The target is a DUF2606 domain-containing protein from Laceyella.

Target sequence: MRILAGILACFILAGCAHEESKQPKLSPVTIRVLDQEGKPVSRIAVGIEAVIPEEERDSVGAIPKAGLTNENGEIKDQLVPGKKYIIQLGSKKKEVVITDKPMIVELTK

Starting nanobody binder, numbered sequentially along the chain: QLQLVESGGGLVQAGGSMRLSCAASRNIEFFSMGWHRQAPGKQRELVAKIFLGSTGYADSVKGRFTISRDNTKNTVYLQMNSLKVEDTAVYYCAAVDFSSEAYYWGQGTQVTVSS

Backbone model:
């Protein structure tokens, strides 16, 4: 009884604190795809991948997440500020560092 | 839901070749796909990835493994050449959904490389 009550209280407090401390603060990022005439390009595939730090260069990293732009030519995401990402549109790649303020990242088809 | 089923694993002698297949339950053209492996007592590691023809490989398999996909068959492949005993592992196919960031996993296929 007391062990279960102590374990429950410890799990609740430690679990909540642990989850909050382990969840990074995220910053909103809008990826916008325009054609050469400045018009939005909908339903085109975009990939987002965190850049592997130099000290981990024997690692392939993670599988990039990918999605299609909406009717406004946009994908909205939440990314980790201070981290560098590769944003991929077909064969084009753009490296960006996410700031702690909302960002728009533009790509031209 | 996306379901992934691996096949093609088995026993092979060192220096040999093997091709793994990952059949998906629906179109995977716009999914990012990868192969992970887990050796006994080790953490699961990503060994190859593919998105829109762009590929990446762990250093331990570069030049020996090739990931590819056939969108008409909803299938991803891992061609493994010049196999080594240290390539022995359960190999898992994985896919990442943009909106959920959750991985979809297959059940895995055992690859055993004997000397």
């Amino acid at each position: 009884m007391r062990i279960l009550a102590g374990i429950l209280a410890c799990f609740i407090l430690a679990g909540c604190a642990h989850e909050e401390s382990k969840q990074p603060k995220l910053s909103p990022v809008t990826i916008r795809v325009l054609d050469q005439e400045g018009k939005p390009v909908s339903r085109i595939a975009v990939g987002i991948e965190a850049v592997i730090p130099e000290e981990e260069r024997d690692s392939v990293g993670a599988i990039p997440k990918a999605g299609l732009t909406n009717e406004n030519g946009e994908i909205k995401d939440q990314l980790v500020p201070g981290k560098k990402y590769i944003i991929q549109l077909g064969s084009k790649k753009k490296e960006v560092v996410i700031t702690d303020k909302p960002m728009i990242v533009e790509l031209t088809k | 839901q996306l379901q992934l089923v691996e096949s093609g694993g088995g026993l092979v002698q060192a220096g040999g070749s093997m091709r793994l297949s990952c059949a998906a339950s629906r179109n995977i053209e716009f999914f990012s796909m990868g192969w992970h492996r887990q050796a006994p007592g080790k953490q699961r590691e990503l060994v190859a990835k593919i998105f829109l023809g762009s590929t990446g490989y762990a250093d331990s398999v570069k030049g020996r493994f090739t990931i590819s996909r056939d969108n008409t068959k909803n299938t991803v492949y891992l061609q493994m050449n010049s196999l080594k005993v240290e390539d022995t592992a359960v190999y898992y196919c994985a896919a990442v959904d943009f909106s959920s960031e959750a991985y979809y996993w297959g059940q895995g296929t055992q690859v055993t490389v004997s000397s």

All structures and outcomes here are computed predictions, untested by experiment.

## Round 1

What happens when the binder takes Y57V in CDR2 and F98M in CDR3? Predicted affinity decreases sharply. Binder Phe98 lies against target Ile48, Lys65, Ala66, Gly67, Ile75 and Asp77, while binder Tyr57 only grazes target Val60. Flexible methionine may cover that broad patch less well than a ring, but the variant has no reliable pose to inspect. The starting design remains the current lead.

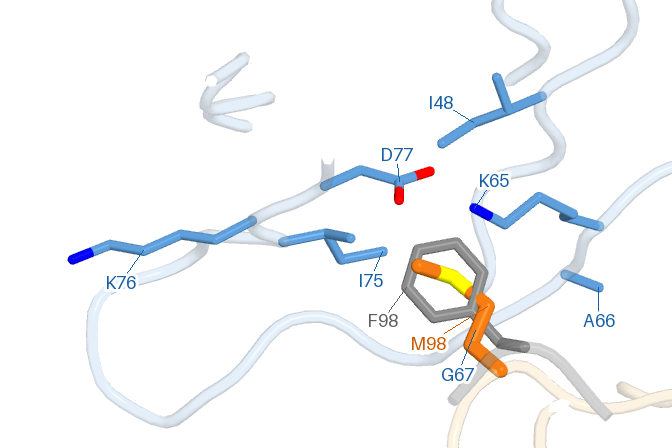
F98M near target Ile48, Lys65 and Ile75, with the old side chain gray, the new one orange and target residues blue. The close-ups each come from a single predicted structure, whose polar contacts are dashed; the text counts only contacts that most of the models share.

## Round 2

How does the binder fare with F30L, G56M and F98Y? It underperforms badly in silico. In the current lead, Phe30 of CDR1 rests on target Ala45 and Leu68, and Gly56 of CDR2 brushes target Val60. Lost aromatic surface, new bulk or a hydroxyl in the Phe98 site could each contribute, but the variant's placement is uncertain.

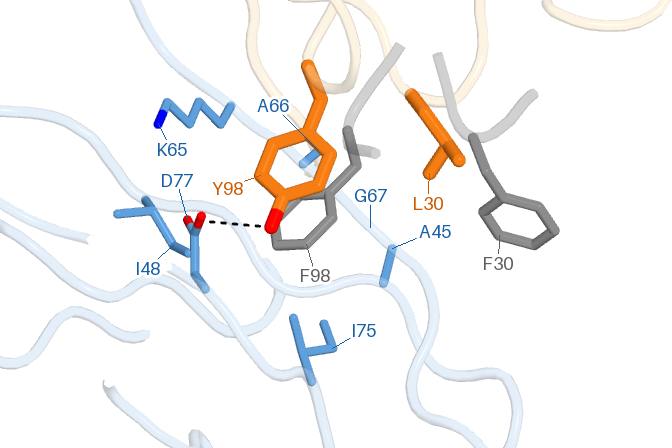
F98Y and F30L with target Ala45, Ile48, Ile75 and Asp77.

## Round 3

What do G34S in CDR1 and A58R in CDR2 do? The pair is computed to be strongly unfavorable. Binder Gly34 and Ala58 make only glancing contact with target Ile63 and Val60, respectively. No dependable complex emerges, though one reading is that larger, polar side chains fit poorly beside this hydrophobic target loop.

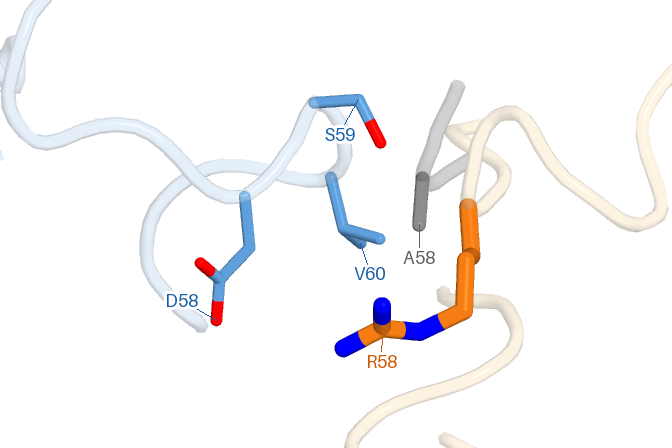
A58R beside target Asp58, Ser59 and Val60.

## Round 4

What if CDR2 gains one hydroxyl and loses another, through F51Y and Y57F? The result is far inferior by the score and cannot be placed reliably. Binder Phe51 covers target Val46, Gly47, Ala66 and Gln88, whereas binder Tyr57 is peripheral. Burying a hydroxyl without a partner is costly, so F51Y is the likelier cause, although it is not tested alone.

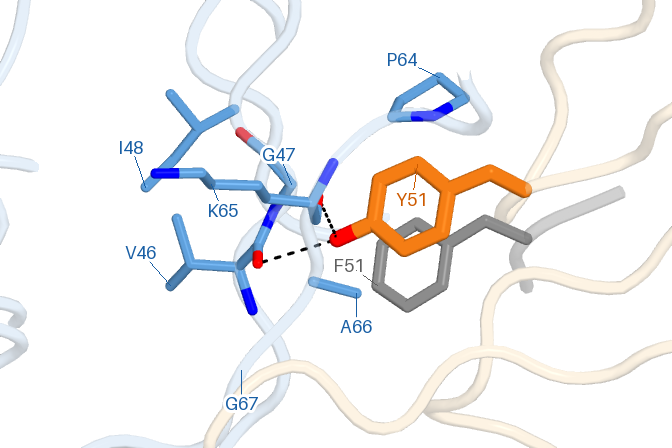
F51Y with target Val46, Gly47, Pro64 and Ala66.

## Round 5

Where do L52D, S54I and S99T take the design? Predicted affinity decreases steeply, and the pose becomes uncertain. In the current lead's CDR2, Leu52 touches target Ala45 and Ser54 hydrogen-bonds to target Lys93; binder Ser99 has no lasting partner. Isoleucine cannot make that side-chain bond, and aspartate puts charge at a nonpolar contact, so either might hurt.

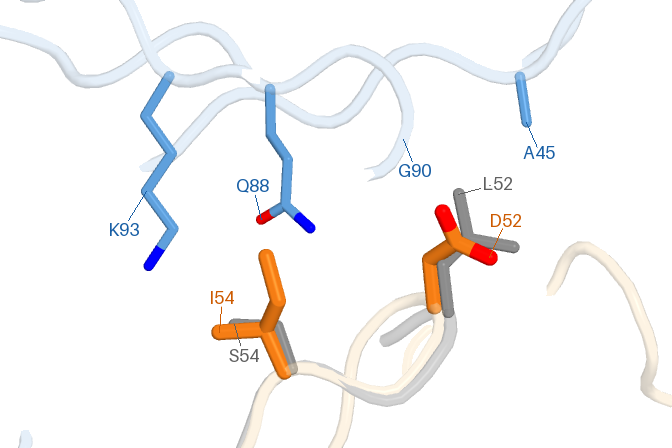
S54I and L52D, overlaid on the earlier design's pose, near target Ala45, Gln88 and Lys93.

## Round 6

How do F51E and F98L compare with the current lead? They underperform by a wide margin in silico. Both binder rings lie on the target's strands, and both touch target Ala66. No trustworthy pose remains; a charged glutamate and a smaller leucine probably make poor substitutes on this largely nonpolar surface.

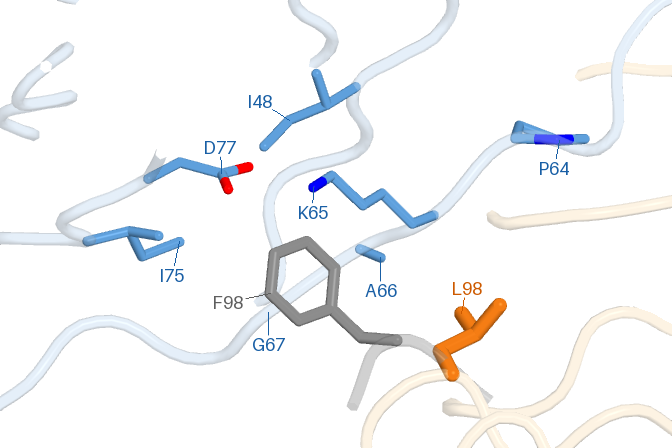
F98L among target Ile48, Lys65, Ala66 and Ile75.

## Round 7

What follows from S32W in CDR1 together with F98H? This combination is computed to be highly unfavorable, with no settled pose. Binder Ser32 sits against target Pro64 and hydrogen-bonds to its backbone. Tryptophan may be too large there, while histidine offers a smaller, more polar ring to target Ile48 and Ile75.

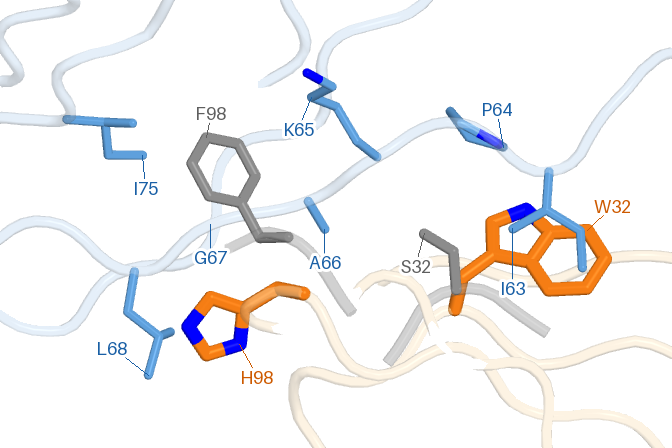
F98H and S32W with target Pro64, Lys65, Ala66 and Ile75.

## Round 8

And if CDR1 takes F30N and S32R? The variant is much inferior by the score. Asparagine removes the ring that meets target Ala45 and Leu68, and arginine puts a long, charged chain where serine meets target Pro64. Lost packing and crowding are plausible, but no reliable structure confirms either.

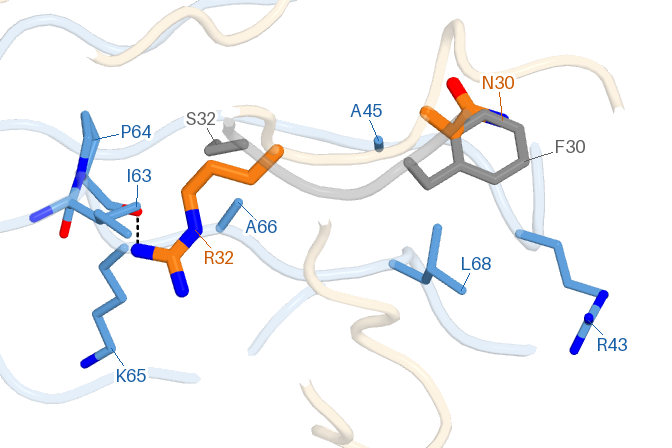
S32R and F30N near target Ala45, Pro64 and Leu68.

## Round 9

What comes of S32G in CDR1 with V96K in CDR3? Predicted affinity increases, and this variant becomes the current lead. Binder Gly32 gives up serine's hydrogen bond and only skims target Ile63, Pro64 and Ala66. Binder Lys96 keeps valine's contacts with target Ile63 and Lys65 and adds Pro64. Elsewhere, binder Tyr103 gains a hydrogen bond to the backbone of target Ile63, and binder Glu101 stops packing against target Lys65.

Lysine's long hydrocarbon stem can serve as a packing surface, and glycine may leave room for it. Since the substitutions arrive together, neither can claim the gain.

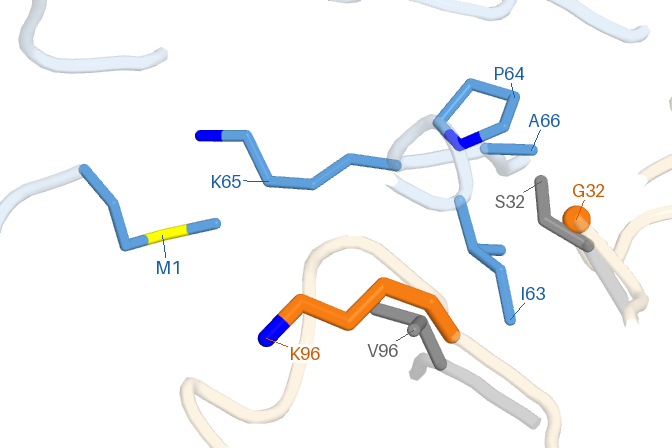
V96K and S32G beside target Ile63, Pro64 and Lys65.

## Round 10

What is the effect of G53D in CDR2 with A102P and Y103E in CDR3? The variant outperforms the current lead in silico, and all three substitutions carry forward. Binder positions 53 and 102 have no persistent target contact before or after, and Glu103 loses tyrosine's packing and hydrogen bond with target Ile63. The contacts do not explain the gain, though proline might stiffen CDR3.

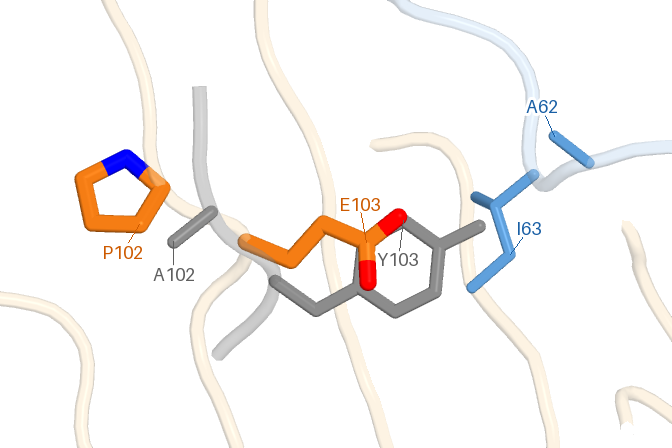
Y103E and A102P with target Ala62 and Ile63.

## Round 11

How does the design respond to L52A and the reversion E103Y? It is superior by the score and becomes the current lead. Binder Ala52 touches target Gly90, as Leu52 does in the preceding design, and binder Tyr103 recovers its packing and backbone hydrogen bond with target Ile63.

Binder Asp53 now hydrogen-bonds to target Gln88 and meets Ser91, and binder Phe51 reaches target Pro64, while binder Phe30 leaves target Ala45. The smaller alanine may let CDR2 settle closer, but its effect cannot be separated from that of the restored tyrosine.

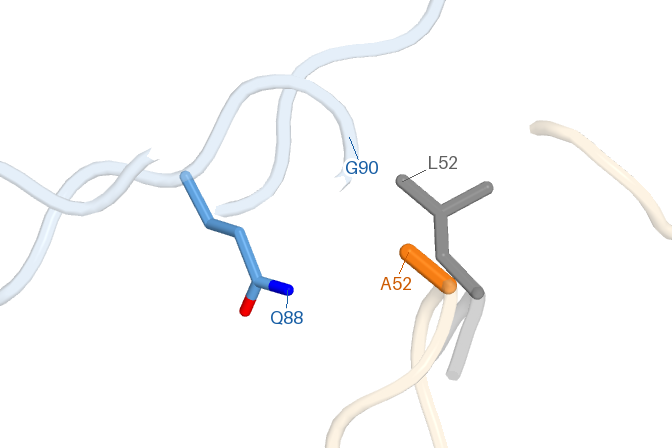
L52A near target Gln88 and Gly90.

## Round 12

What if branched side chains replace rings, through F51V and F98I? Predicted affinity decreases greatly. Binder Phe51 spans target Ala45, Val46, Gly47, Pro64, Ala66 and Gln88, of which valine retains only Pro64. Binder Ala52 loses target Gly90, and binder Asp53 trades target Gln88 and Ser91 for Gly90. Binder Ile98 keeps phenylalanine's partners and makes a backbone hydrogen bond with target Ala66, which suggests that the damage centers on position 51.

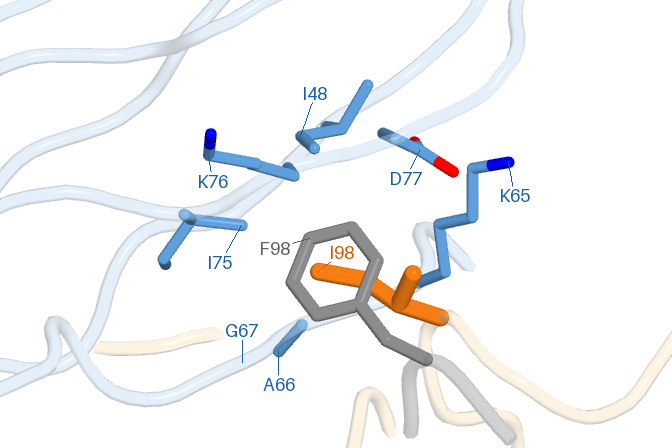
F98I among target Ile48, Lys65, Ala66 and Ile75.

## Round 13

What do the aromatic substitutions E29W, A58F and F98W bring? Together they are computed to be unfavorable. Binder Trp29 lies on target Ala45 and Leu68, where glutamate only brushes Ala45, and binder position 58 shifts from target Val60 to Asp58. Binder Trp98 adds target Ile31, Val46 and Lys76, with hydrogen bonds to the backbones of target Ala66 and Lys76.

However, the hydrogen bonds from binder Asp53 to target Gln88 and from binder Lys96 to target Ala66 disappear. Larger rings may gain local contact at the expense of the overall fit.

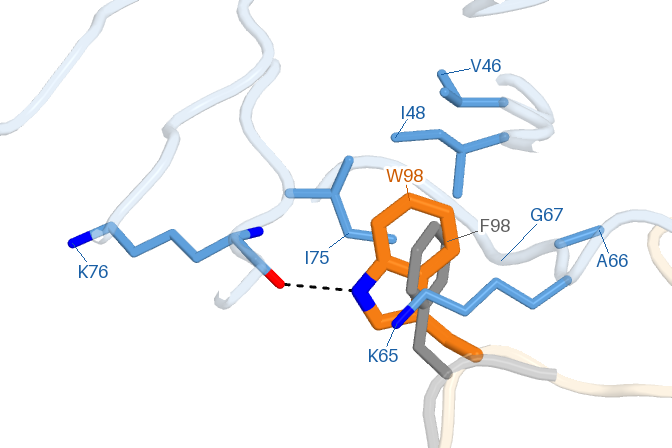
F98W with target Val46, Ile48, Ile75 and Lys76.

## Round 14

How do G32K and D53T turn out? They underperform severely in silico, leaving no credible pose. Binder Gly32 lies just against target Ile63, Pro64 and Ala66, where lysine may not fit. Threonine may also fail to reproduce the hydrogen bond from binder Asp53 to target Gln88.

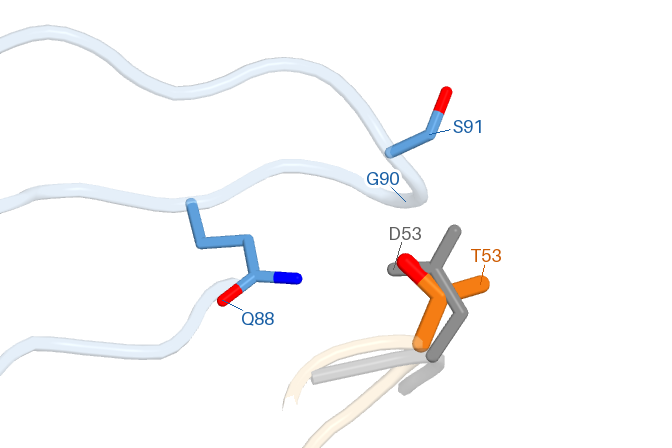
D53T, overlaid on the earlier design's pose, beside target Gln88, Gly90 and Ser91.

## Round 15

What about G32H with F98N? By the score, this pair is far inferior, and its placement is unresolved. Histidine adds bulk near target Pro64, while asparagine withdraws the hydrophobic ring from target Ile48 and Ile75. Every enlargement of binder position 32 accompanies a large loss, consistent with limited space, although none is tested alone.

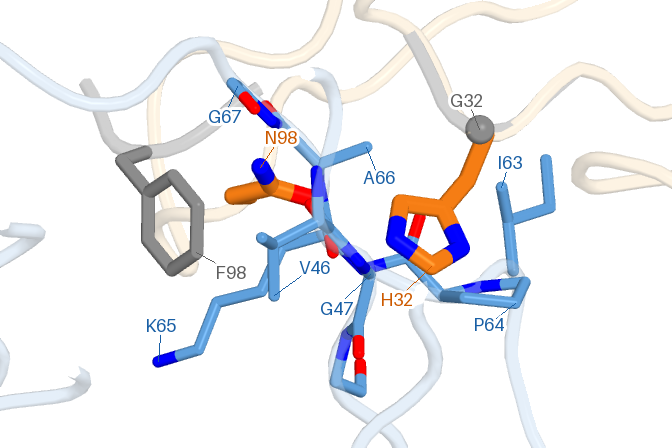
F98N and G32H, overlaid on the earlier design's pose, with target Ile48, Pro64 and Ala66.

## Round 16

Which way do S54I and K96Y move the prediction? Predicted affinity decreases markedly. Binder Ser54 hydrogen-bonds to target Gln88 and Lys93. Binder Lys96 runs along target Ile63, Pro64 and Lys65, its backbone bonded to that of target Ala66. Isoleucine lacks serine's hydroxyl and tyrosine lacks lysine's flexibility, so either could be responsible; the variant's pose is too uncertain to decide.

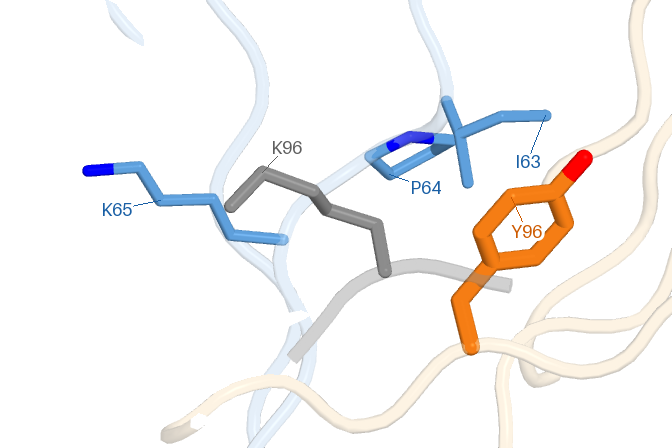
K96Y beside target Ile63, Pro64 and Lys65.

## Round 17

What results from F30H, K49Y and F98W? The set is computed to be very unfavorable. In CDR2, Tyr49 keeps lysine's packing against target Val60, Ile63 and Pro64, but loses the salt bridge to target Glu49 and the hydrogen bonds to the backbones of target Val60 and Ala62. Binder His30 holds target Leu68 but loses a backbone hydrogen bond with target Gly67.

Binder Trp98 adds target Ile31 and a backbone bond with target Ala66, yet binder Phe51 and Lys96 leave target Pro64, and binder Asp53 loses its bond to target Gln88. The lost polar interactions plausibly outweigh the extra ring surface.

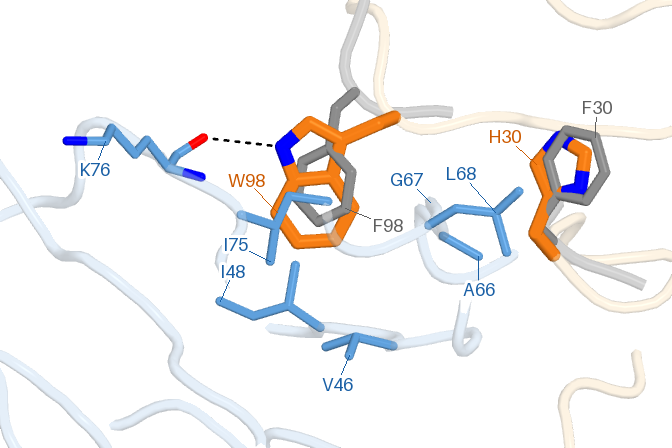
F98W and F30H with target Ile48, Gly67, Leu68 and Ile75.

## Round 18

What happens with F30T in CDR1 and D97M in CDR3? The variant underperforms heavily in silico. Binder Thr30 still touches target Leu68 but lacks the backbone hydrogen bond to target Gly67. Binder Met97, like aspartate, only grazes target Lys65 and Ala66, and the backbone bond to Ala66 passes from binder Lys96 to Phe98. The loops may shift, though these modest changes do not fully explain so large a loss.

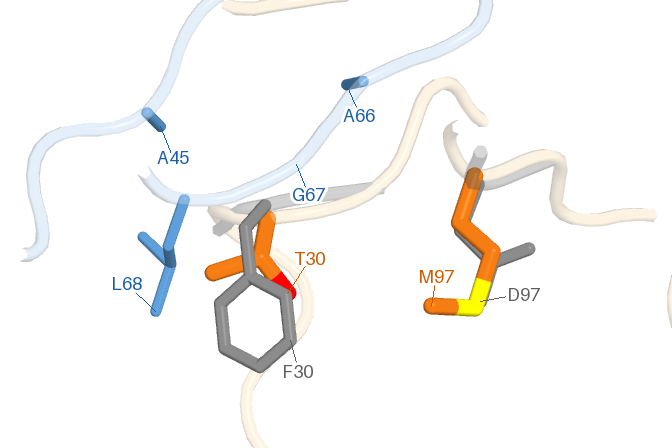
F30T and D97M near target Ala66, Gly67 and Leu68.

## What the target asks of a binder

The best design comes from round 11. It carries S32G, L52A, G53D, V96K and A102P, far outperforms the start in silico, and has a confidently predicted interface.

Final sequence: QLQLVESGGGLVQAGGSMRLSCAASRNIEFFGMGWHRQAPGKQRELVAKIFADSTGYADSVKGRFTISRDNTKNTVYLQMNSLKVEDTAVYYCAAKDFSSEPYYWGQGTQVTVSS

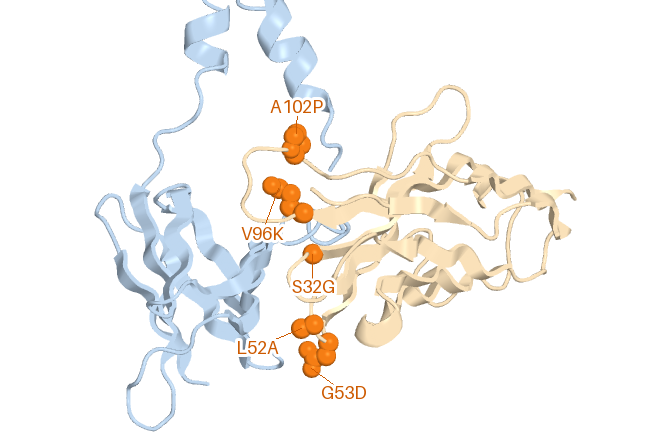
The whole final complex, with the target pale blue, the binder pale orange and side chains that differ from the start as orange spheres.

The predictions favor phenylalanine at binder positions 30, 51 and 98, covering the target's strands around Leu68, Gly47 and Ile75, respectively. Along the target loop from Val60 to Pro64, the favored binder packs with His36, Leu46, Ala58, Lys96 and Tyr103, while its Lys49 supplies hydrogen bonds and a charge partner for target Glu49. Small residues at binder positions 32 and 52 appear to help this fit, and short polar ones at 53 and 54 reach target Gln88, with Ser54 also bonding to target Lys93.

Because the substitutions come in groups, preferences at single positions remain inferences. With that caution, the predictions favor keeping those phenylalanines and both lysines, avoiding bulk at binder positions 32 and 58, and preserving polar contacts rather than trading them for more hydrophobic surface.